The target is a phosphoribosyltransferase domain-containing protein from Spirochaetota.

Target sequence: MRCRSVEYCFDSAFPLFRYAGDVRTAVLAYKSGGRRSLAHFFAEVIAQMLQERFPGRIVVTVPPRPGKLRRKGWDQMEDIARLLERHHGIVVRRILTRADGLQQKALDLQGRAANMRGKIGIAKIFMRQPCAVPSDPVLLDDVLTTGATLSECARALKAAGSVRVDAVAIAAD

Starting minibinder: MEDDIEFALRILEMILKTLEKFEEKLRKSSGDNPEDIKLIEEMIRAVREEIKAARSGGGSDDPFYFFFFRKRRR

A model of the two together, with the target as the first chain:
């Protein structure tokens, strides 16, 4: 039985890089600067990490924040996810979604439920599909800071039937 | 403790090899952005420094603060 911190619902999280120095510069150039060619490099490293540490596991993406996706028209982690599928034979499932923040604003005016913002759950169309939720998914994210988003994803997956949830991130701060 | 360090070194060496292969691929491609090559070289230097630090000074502690089963977060 692994002893876990009481804060995190995921079983492990493995960042590929420390988010400092020249690596921070590279990750920022990828995330903000539109250097999409780096997606091939990150996909290669993630695929090798998955083969080494988590062979045969199904990857589940962390859902992007809705405003960010609309403004950019693309998501950097989705580029990586597609490369994992096309060039590395990794099964990727996009079964998590974020709740709308508009309901949170109305509740705040009434003094309630501030914890509903950014809530993560299984998307409704997958709740009708048997075996849509893997038993041991690996979450994929870009930068691990507090672990709160990964923990929310893991909570949703475990509530829907996952037994073990591990995570890989490009970098940690 | 030593298992964590050995695992971290194995992953860092894997990352270094992947960076070196990717740089070679970029150099052979005439259409690639030379700024990407420079960025990859900066990453190679950073990863080599991490490997060096892990072998010399970080071997006795949690040298890279990987989030793998860290209890000090809560």
């Amino acid at each position: 039985m692994r002893c876990r911190s009481v804060e995190y619902c995921f079983d492990s999280a493995f960042p590929l890089f420390r988010y400092a120095g020249d690596v921070r510069t590279a990750v920022l150039a990828y995330k903000s600067g539109g250097r999409r060619s780096l997606a091939h490099f990150f996909a290669e490293v993630i695929a090798q990490m998955l083969q080494e540490r988590f062979p045969g596991r199904i990857v589940v993406t962390v859902p992007p924040r809705p405003g960010k996706l609309r403004r950019k028209g693309w998501d950097q982690m989705e580029d990586i996810a597609r490369l994992l599928e096309r060039h590395h034979g990794i099964v990727v499932r996009r079964i998590l979604t974020r709740a709308d923040g508009l309901q949170q604003k109305a509740l705040d005016l009434q003094g309630r439920a501030a914890n509903m913002r950014g809530k993560i759950g299984i998307a409704k169309i997958f709740m009708r599909q048997p075996c849509a939720v893997p038993s041991d998914p690996v979450l994929l994210d870009d930068v691990l800071t507090t672990g709160a988003t990964l923990s929310e994803c893991a909570r949703a997956l475990k509530a829907a039937g996952s037994v073990r949830v591990d995570a890989v991130a490009i970098a940690a701060d | 403790m030593e298992d964590d360090i050995e695992f971290a070194l194995r992953i860092l060496e894997m990352i270094l090899k992947t960076l070196e292969k990717f740089e070679e691929k970029l150099r052979k491609s005439s259409g690639d952005n030379p700024e990407d090559i420079k960025l990859i070289e900066e990453m190679i230097r950073a990863v080599r420094e991490e490997i060096k630090a892990a072998r010399s000074g970080g071997g006795s502690d949690d040298p890279f603060y990987f989030f793998f089963f860290r209890k000090r977060r809560r």

Every structure and binding outcome here comes from prediction, and nothing was measured.

The first trial makes two swaps in the binder, L39M+F67Y. L39, in the second helix, rests on the target's A26, and F67, in the tail loop, lies against the target's L144. The modelled interaction is about as strong as before, so the starting design remains the parent sequence. Methionine reaches further, adding the target's A29 and R35, while tyrosine finds no steady partner and the pose shifts. Gains and losses may cancel.

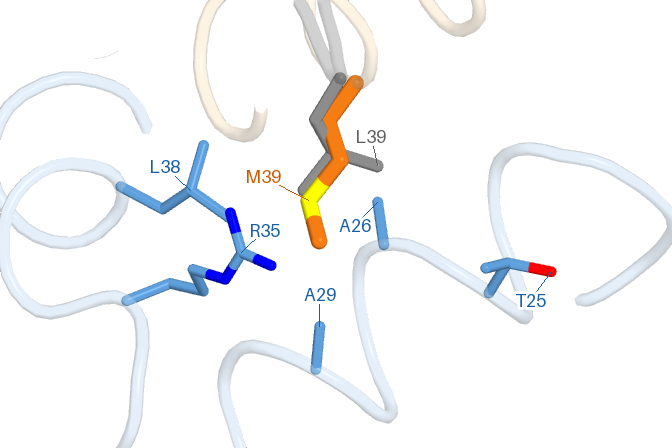
L39M near target T25, A26, A29, R35 and L38, with the old side chain gray, the new one orange and target residues blue. Here and below, any dashes link polar atoms that lie close in one sampled model; only those that persist from model to model count as bonds in the text.

Trial 2 is I15R+R73K. I15, in the first helix, touches the target's L16 and F17, while R73 in the tail has no lasting contact. The ranking hardly moves, and neither swap is kept. In a shifted pose, arginine retains both partners, adds the target's V45 and hydrogen-bonds to the backbone of its L16. K73 stays free. Position 15 apparently tolerates a polar group on a long carbon stem.

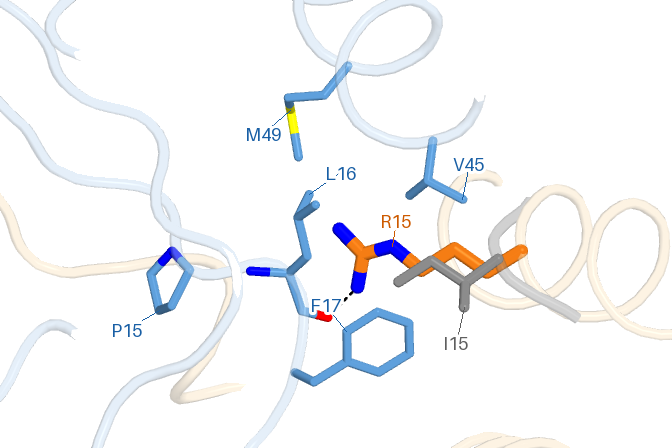
I15R beside target P15, L16, F17, V45 and M49.

Next comes F67I alone, replacing the ring that lies on the target's L144. Predicted binding is essentially unchanged, and the parent sequence stays. Isoleucine only grazes the target's A13, suggesting that an aromatic ring at 67 is dispensable.

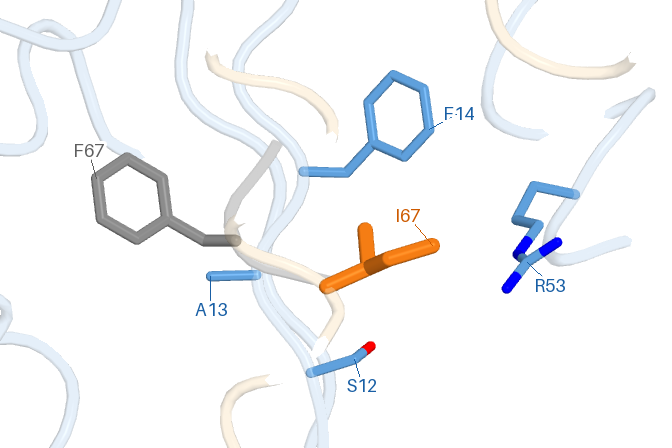
F67I with target S12, A13, F14 and R53, the old binder overlaid on the new pose.

Trial 4, M14L, changes a first-helix residue that contacts the target's Q48 and M49. It ranks level with the parent sequence and is set aside. Leucine keeps only the Q48 contact, so reaching M49 from here seems to count for little.

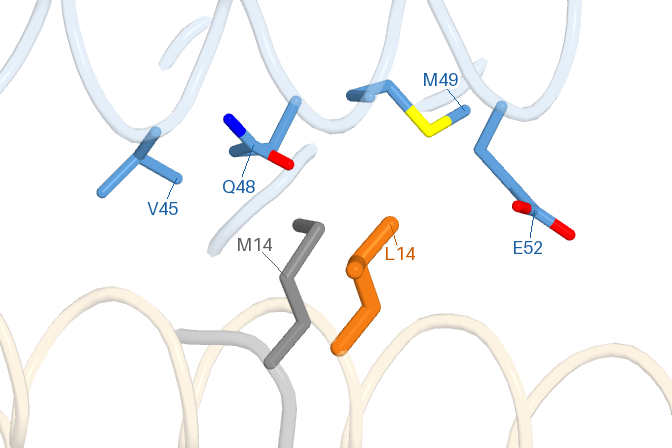
M14L among target V45, Q48, M49 and E52.

Trial 5 combines I11L+T18W in the first helix. I11 touches the target's M49, while T18 nestles against its F41, E44 and V45 and hydrogen-bonds to its Q48. The variant is predicted to bind worse and is dropped. No reliable pose emerges. Tryptophan may be too large for the space threonine fills, though the leucine could also contribute.

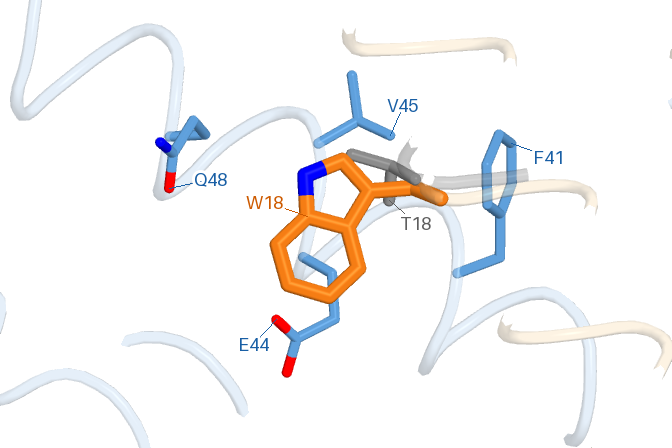
T18W with target F41, E44, V45 and Q48.

Trial 6 is I11M+F69W. Again I11 starts on the target's M49, and F69 in the tail has no steady partner. The modelled interaction gets stronger, and this becomes the parent sequence. The pose shifts, with M11 touching both M49 and E52 of the target, and W69 settling against its C3, Y8, A13 and L144. The broad indole ring plausibly anchors the tail, but the two swaps share the credit.

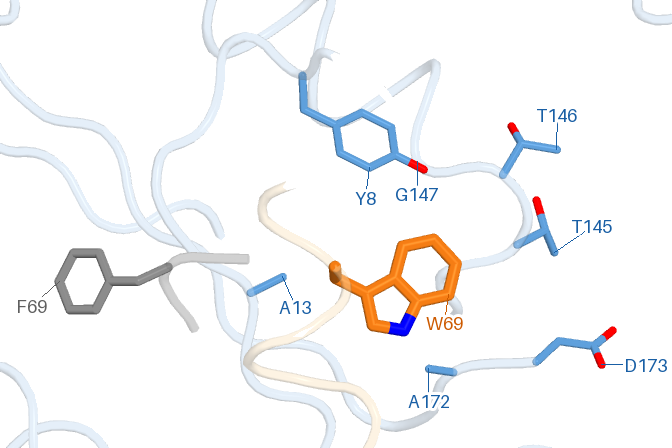
F69W with target Y8, A13, T145, T146, G147, A172 and D173, the old binder overlaid on the new pose.

In trial 7, A46L+R74K, second-helix A46 just brushes the target's V23, and terminal R74 just brushes its S5. The ranking is about the same, so neither is adopted. Leucine sits more fully on V23, and lysine has no regular contact. Binder residues 40 and 43 each lose a hydrophobic partner, which may offset the gain.

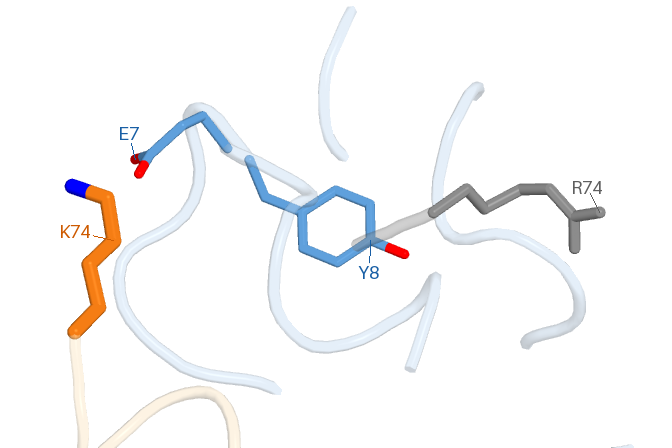
R74K near target E7 and Y8, the old binder overlaid on the new pose.

Trial 8 brings M14K+I40L. In the parent sequence, M14 lies against the target's V45 and Q48, and second-helix I40 against its L38. This pair ranks higher and is carried forward. K14 forms a salt bridge with the target's E52, while L40 keeps the L38 contact. Elsewhere, binder K21 pairs with target E44, and binder T18 regains a hydrogen bond to target Q48. Matching charges along this acidic stretch is a likely benefit, although L40 may help too.

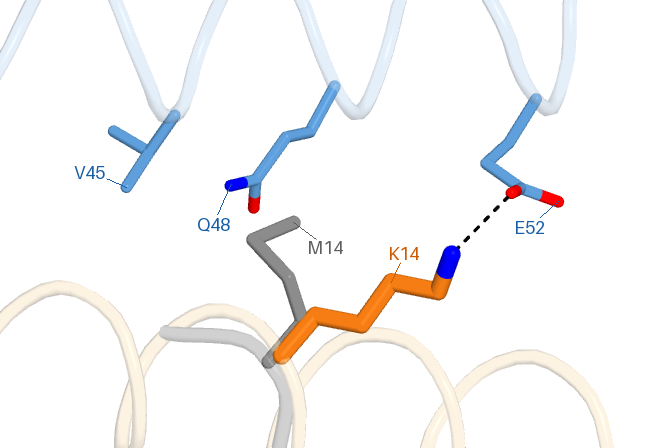
M14K alongside target V45, Q48 and E52.

Trial 9, K21R+F22I, alters neighbors in the first helix. K21 holds that salt bridge to the target's E44, and F22 lies across its H40, F41 and E44. Predicted binding is far worse, and the parent sequence stands. The binder can no longer be placed with confidence. Arginine preserves the charge, so suspicion falls more on losing the flat ring, though neither swap is tested alone.

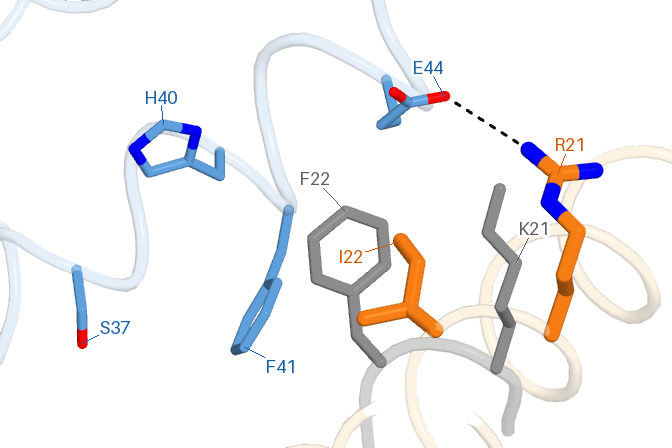
F22I and K21R with target S37, H40, F41 and E44.

Trial 10 makes one swap in each helix, L19V+R45F. L19 touches the target's F41, and R45 forms a salt bridge with its D22. The design ranks much lower and is discarded. Valine still reaches F41, but phenylalanine barely meets D22 and cannot pair with its charge. The lost bridge, looser packing from the shorter valine, or both could be responsible.

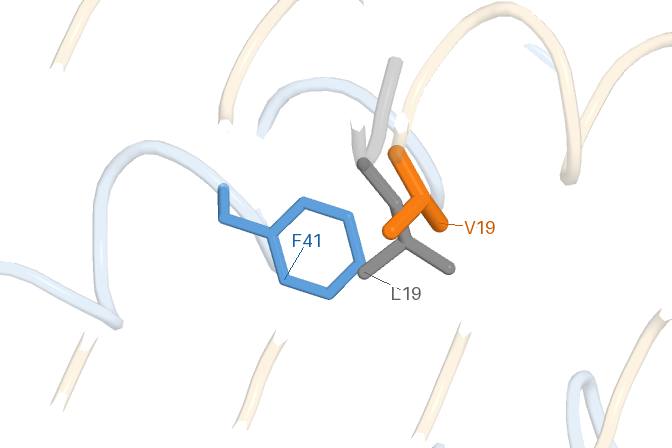
L19V next to target F41.

With A46I+F68K, trial 11 changes the alanine that grazes the target's V23 and a tail ring resting on its F14. The modelled interaction gets weaker, so both are left behind. I46 touches the target's D22 and V23, and K68 its S12 and F14, while binder F7 loses hold of that same F14. Since leucine at 46 was tolerated, bulk alone is an unlikely cause. Isoleucine's branching may suit the helix poorly, or lysine may be a poor substitute for the ring.

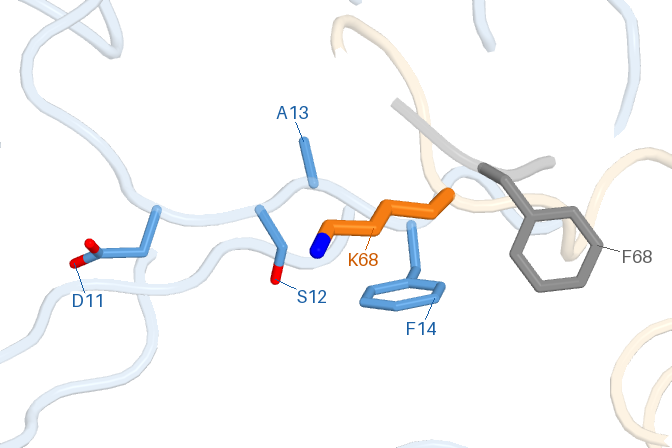
F68K beside target D11, S12, A13 and F14.

Trial 12 is F22L+M43R. F22 covers the target's H40, F41 and E44, while second-helix M43 sits among its F17, A26, F41 and F42. The ranking falls sharply, and the pair is rejected. There is no dependable pose to inspect. Burying a charge among three phenylalanines is probably costly, but the ring at 22 disappears at the same time.

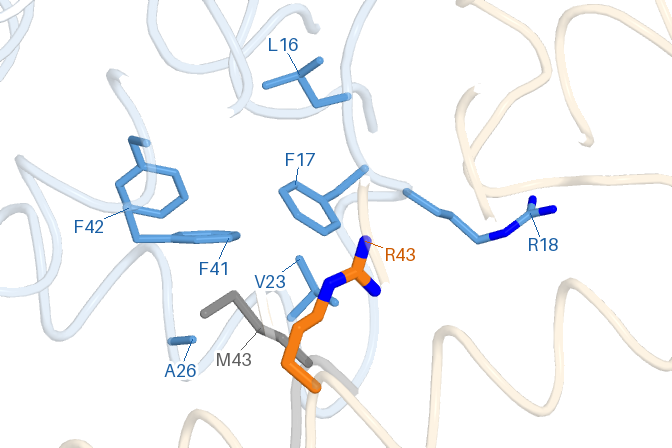
M43R with target L16, F17, R18, V23, A26, F41 and F42, the variant overlaid on the earlier design's pose.

Trial 13 makes the single swap I15Q, where isoleucine touches the target's L16, F17 and V45. The variant is predicted to bind better and becomes the parent sequence. Glutamine stays against F17 and V45, with no new hydrogen bond to the target. The gain belongs to this swap, but the contacts do not explain it.

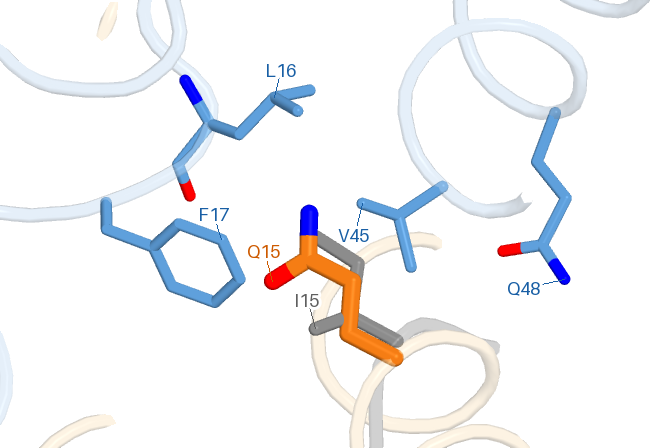
I15Q among target L16, F17, V45 and Q48.

Trial 14 pairs K14P+R70D. K14 has its salt bridge to the target's E52, and R70 in the tail only skims its Y8. The modelled interaction gets much weaker, and neither swap survives. Proline scarcely touches the target's Q48, aspartate lies on its S12, and the pose shifts. Binder R10 also loses its own bridge to E52. Proline removes a charge and tends to disrupt helices, making it the likelier culprit, though the charge reversal at 70 may matter.

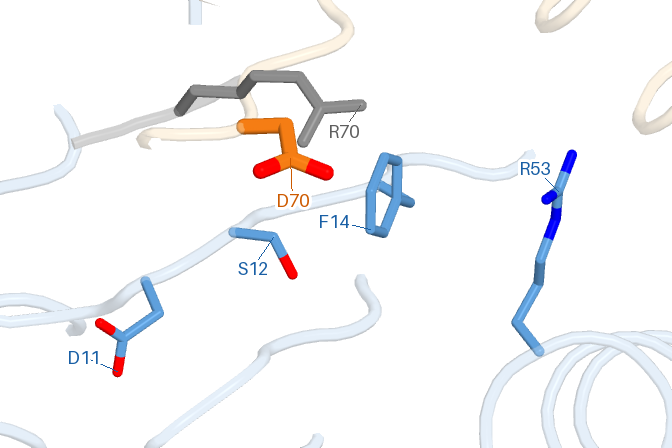
R70D with target D11, S12, F14 and R53.

Trial 15 is F22I+R72K. F22 spans the target's H40, F41 and E44, while R72 lightly touches its S5, V6 and E7. This design ranks lower, leaving the parent sequence in place. I22 retains only F41, K72 just brushes V6, and the bridge from binder K21 to target E44 is lost. Every variant lacking F22 has now fared worse, which suggests its ring supports this region, though it has always changed alongside another residue.

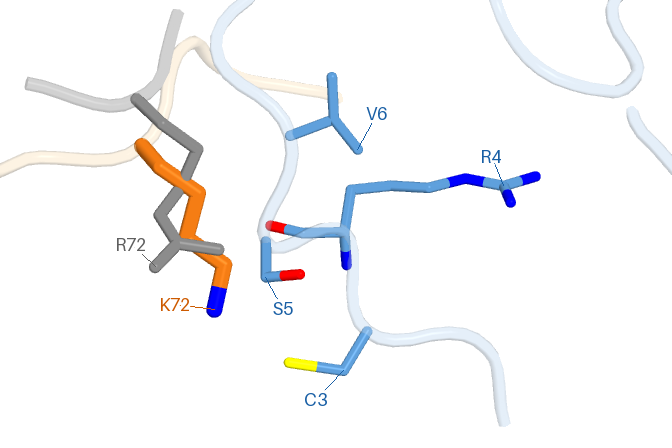
R72K near target C3, R4, S5 and V6.

In trial 16, K17G+E41R, the swaps fall in the first and second helices, at residues with no steady target contact. The design ranks higher and takes over as the parent sequence. Neither new residue engages the target, so contacts offer no explanation. An effect on the binder's own shape or charge is possible, and cannot be assigned to either swap.

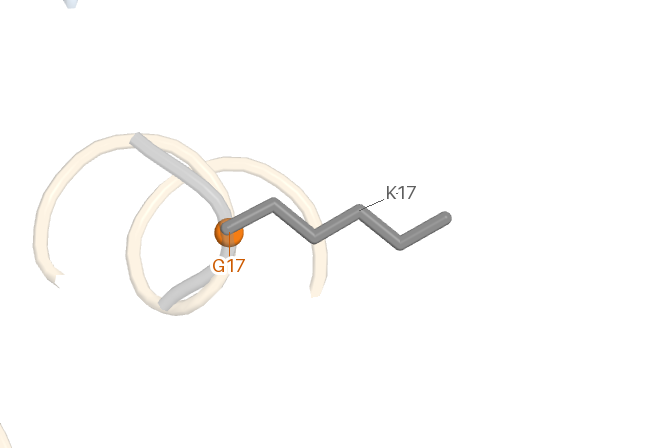
K17G, with no target residue close enough to be drawn.

Trial 17 is K71P in the tail. K71 rests on the target's D11, makes a backbone hydrogen bond with it, and lies near the like charge of its K158. Predicted binding holds about steady, and the swap is not kept. Proline loses the hydrogen bond but lies against the target's Y8, F10 and D11. Extra packing and relief from repulsion may balance that loss.

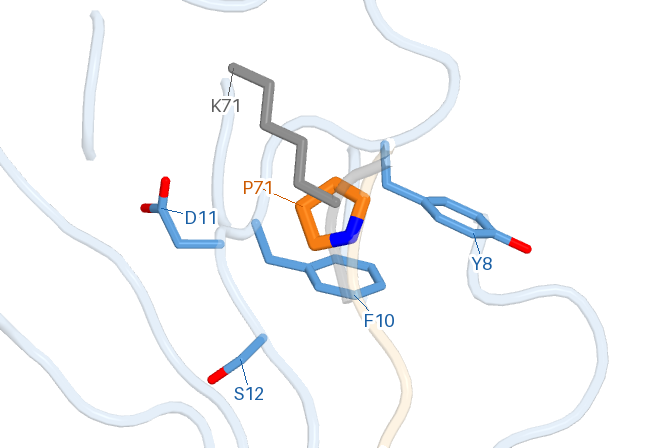
K71P beside target Y8, F10, D11 and S12.

Trial 18 is L40A+S60T. L40 contacts the target's L38 and F41, while S60 in the loop has no steady partner. The modelled interaction weakens, and the parent sequence is retained. Neither new residue holds a target contact, and binder F22 moves from the target's H40 and E44 toward its S37 and L38. Alanine is probably too short to fill the space leucine occupied, though threonine's part is not separated out.

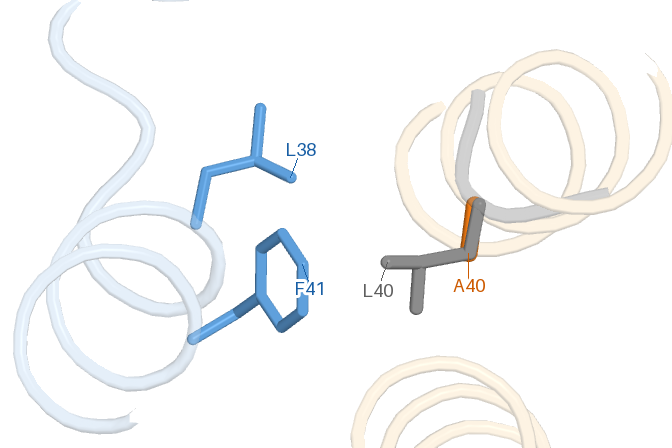
L40A facing target L38 and F41.

The best design overall is therefore the one from trial 16, carrying I11M+M14K+I15Q+K17G+I40L+E41R+F69W. It ranks far above the start, and its interface is predicted with confidence.

Final sequence: MEDDIEFALRMLEKQLGTLEKFEEKLRKSSGDNPEDIKLLREMIRAVREEIKAARSGGGSDDPFYFFFWRKRRR

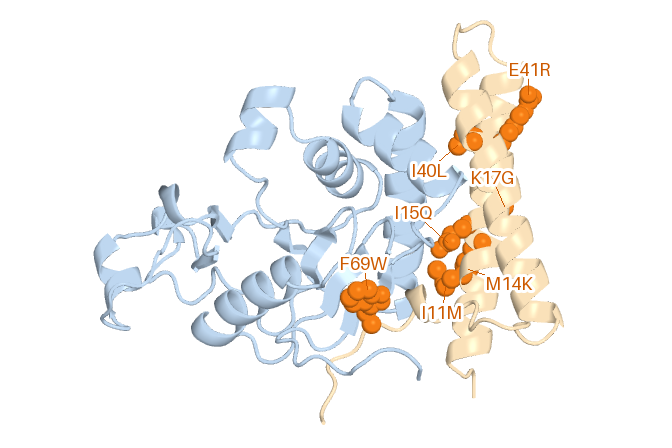
The whole final complex, with the target pale blue, the binder pale orange and side chains that differ from the start as orange spheres.

So what does this target want? The predictions favor a hydrophobic center over its F17, F41 and F42, supplied by binder L19, F22, L40, M43 and V47. They favor a ring at 22, full-sized nonpolar side chains at 19, 40 and 43, and a compact threonine at 18 that hydrogen-bonds to the target's Q48. Glutamine is preferred to isoleucine at 15, the only gain traced to a single swap.

Around that center, the favored design matches charges: binder R10 and K14 with target E52, binder R45 with target D22, and binder D36 and E50 with target R35 and R18, respectively. Binder F7 and M11 cover the target's M49. In the tail, F68 rests on the target's F14, and W69 fits among its Y8, F10, A13, P15 and L144, with a backbone hydrogen bond to A13. Positions 67 and 71 appear more forgiving.

The warnings all come from paired swaps and so are tentative. The predictions disfavor great bulk at 18, proline at 14, a charge at 43, shorter side chains at 19 or 40, loss of the positive charge at 45, and removal of the rings at 22 or 68.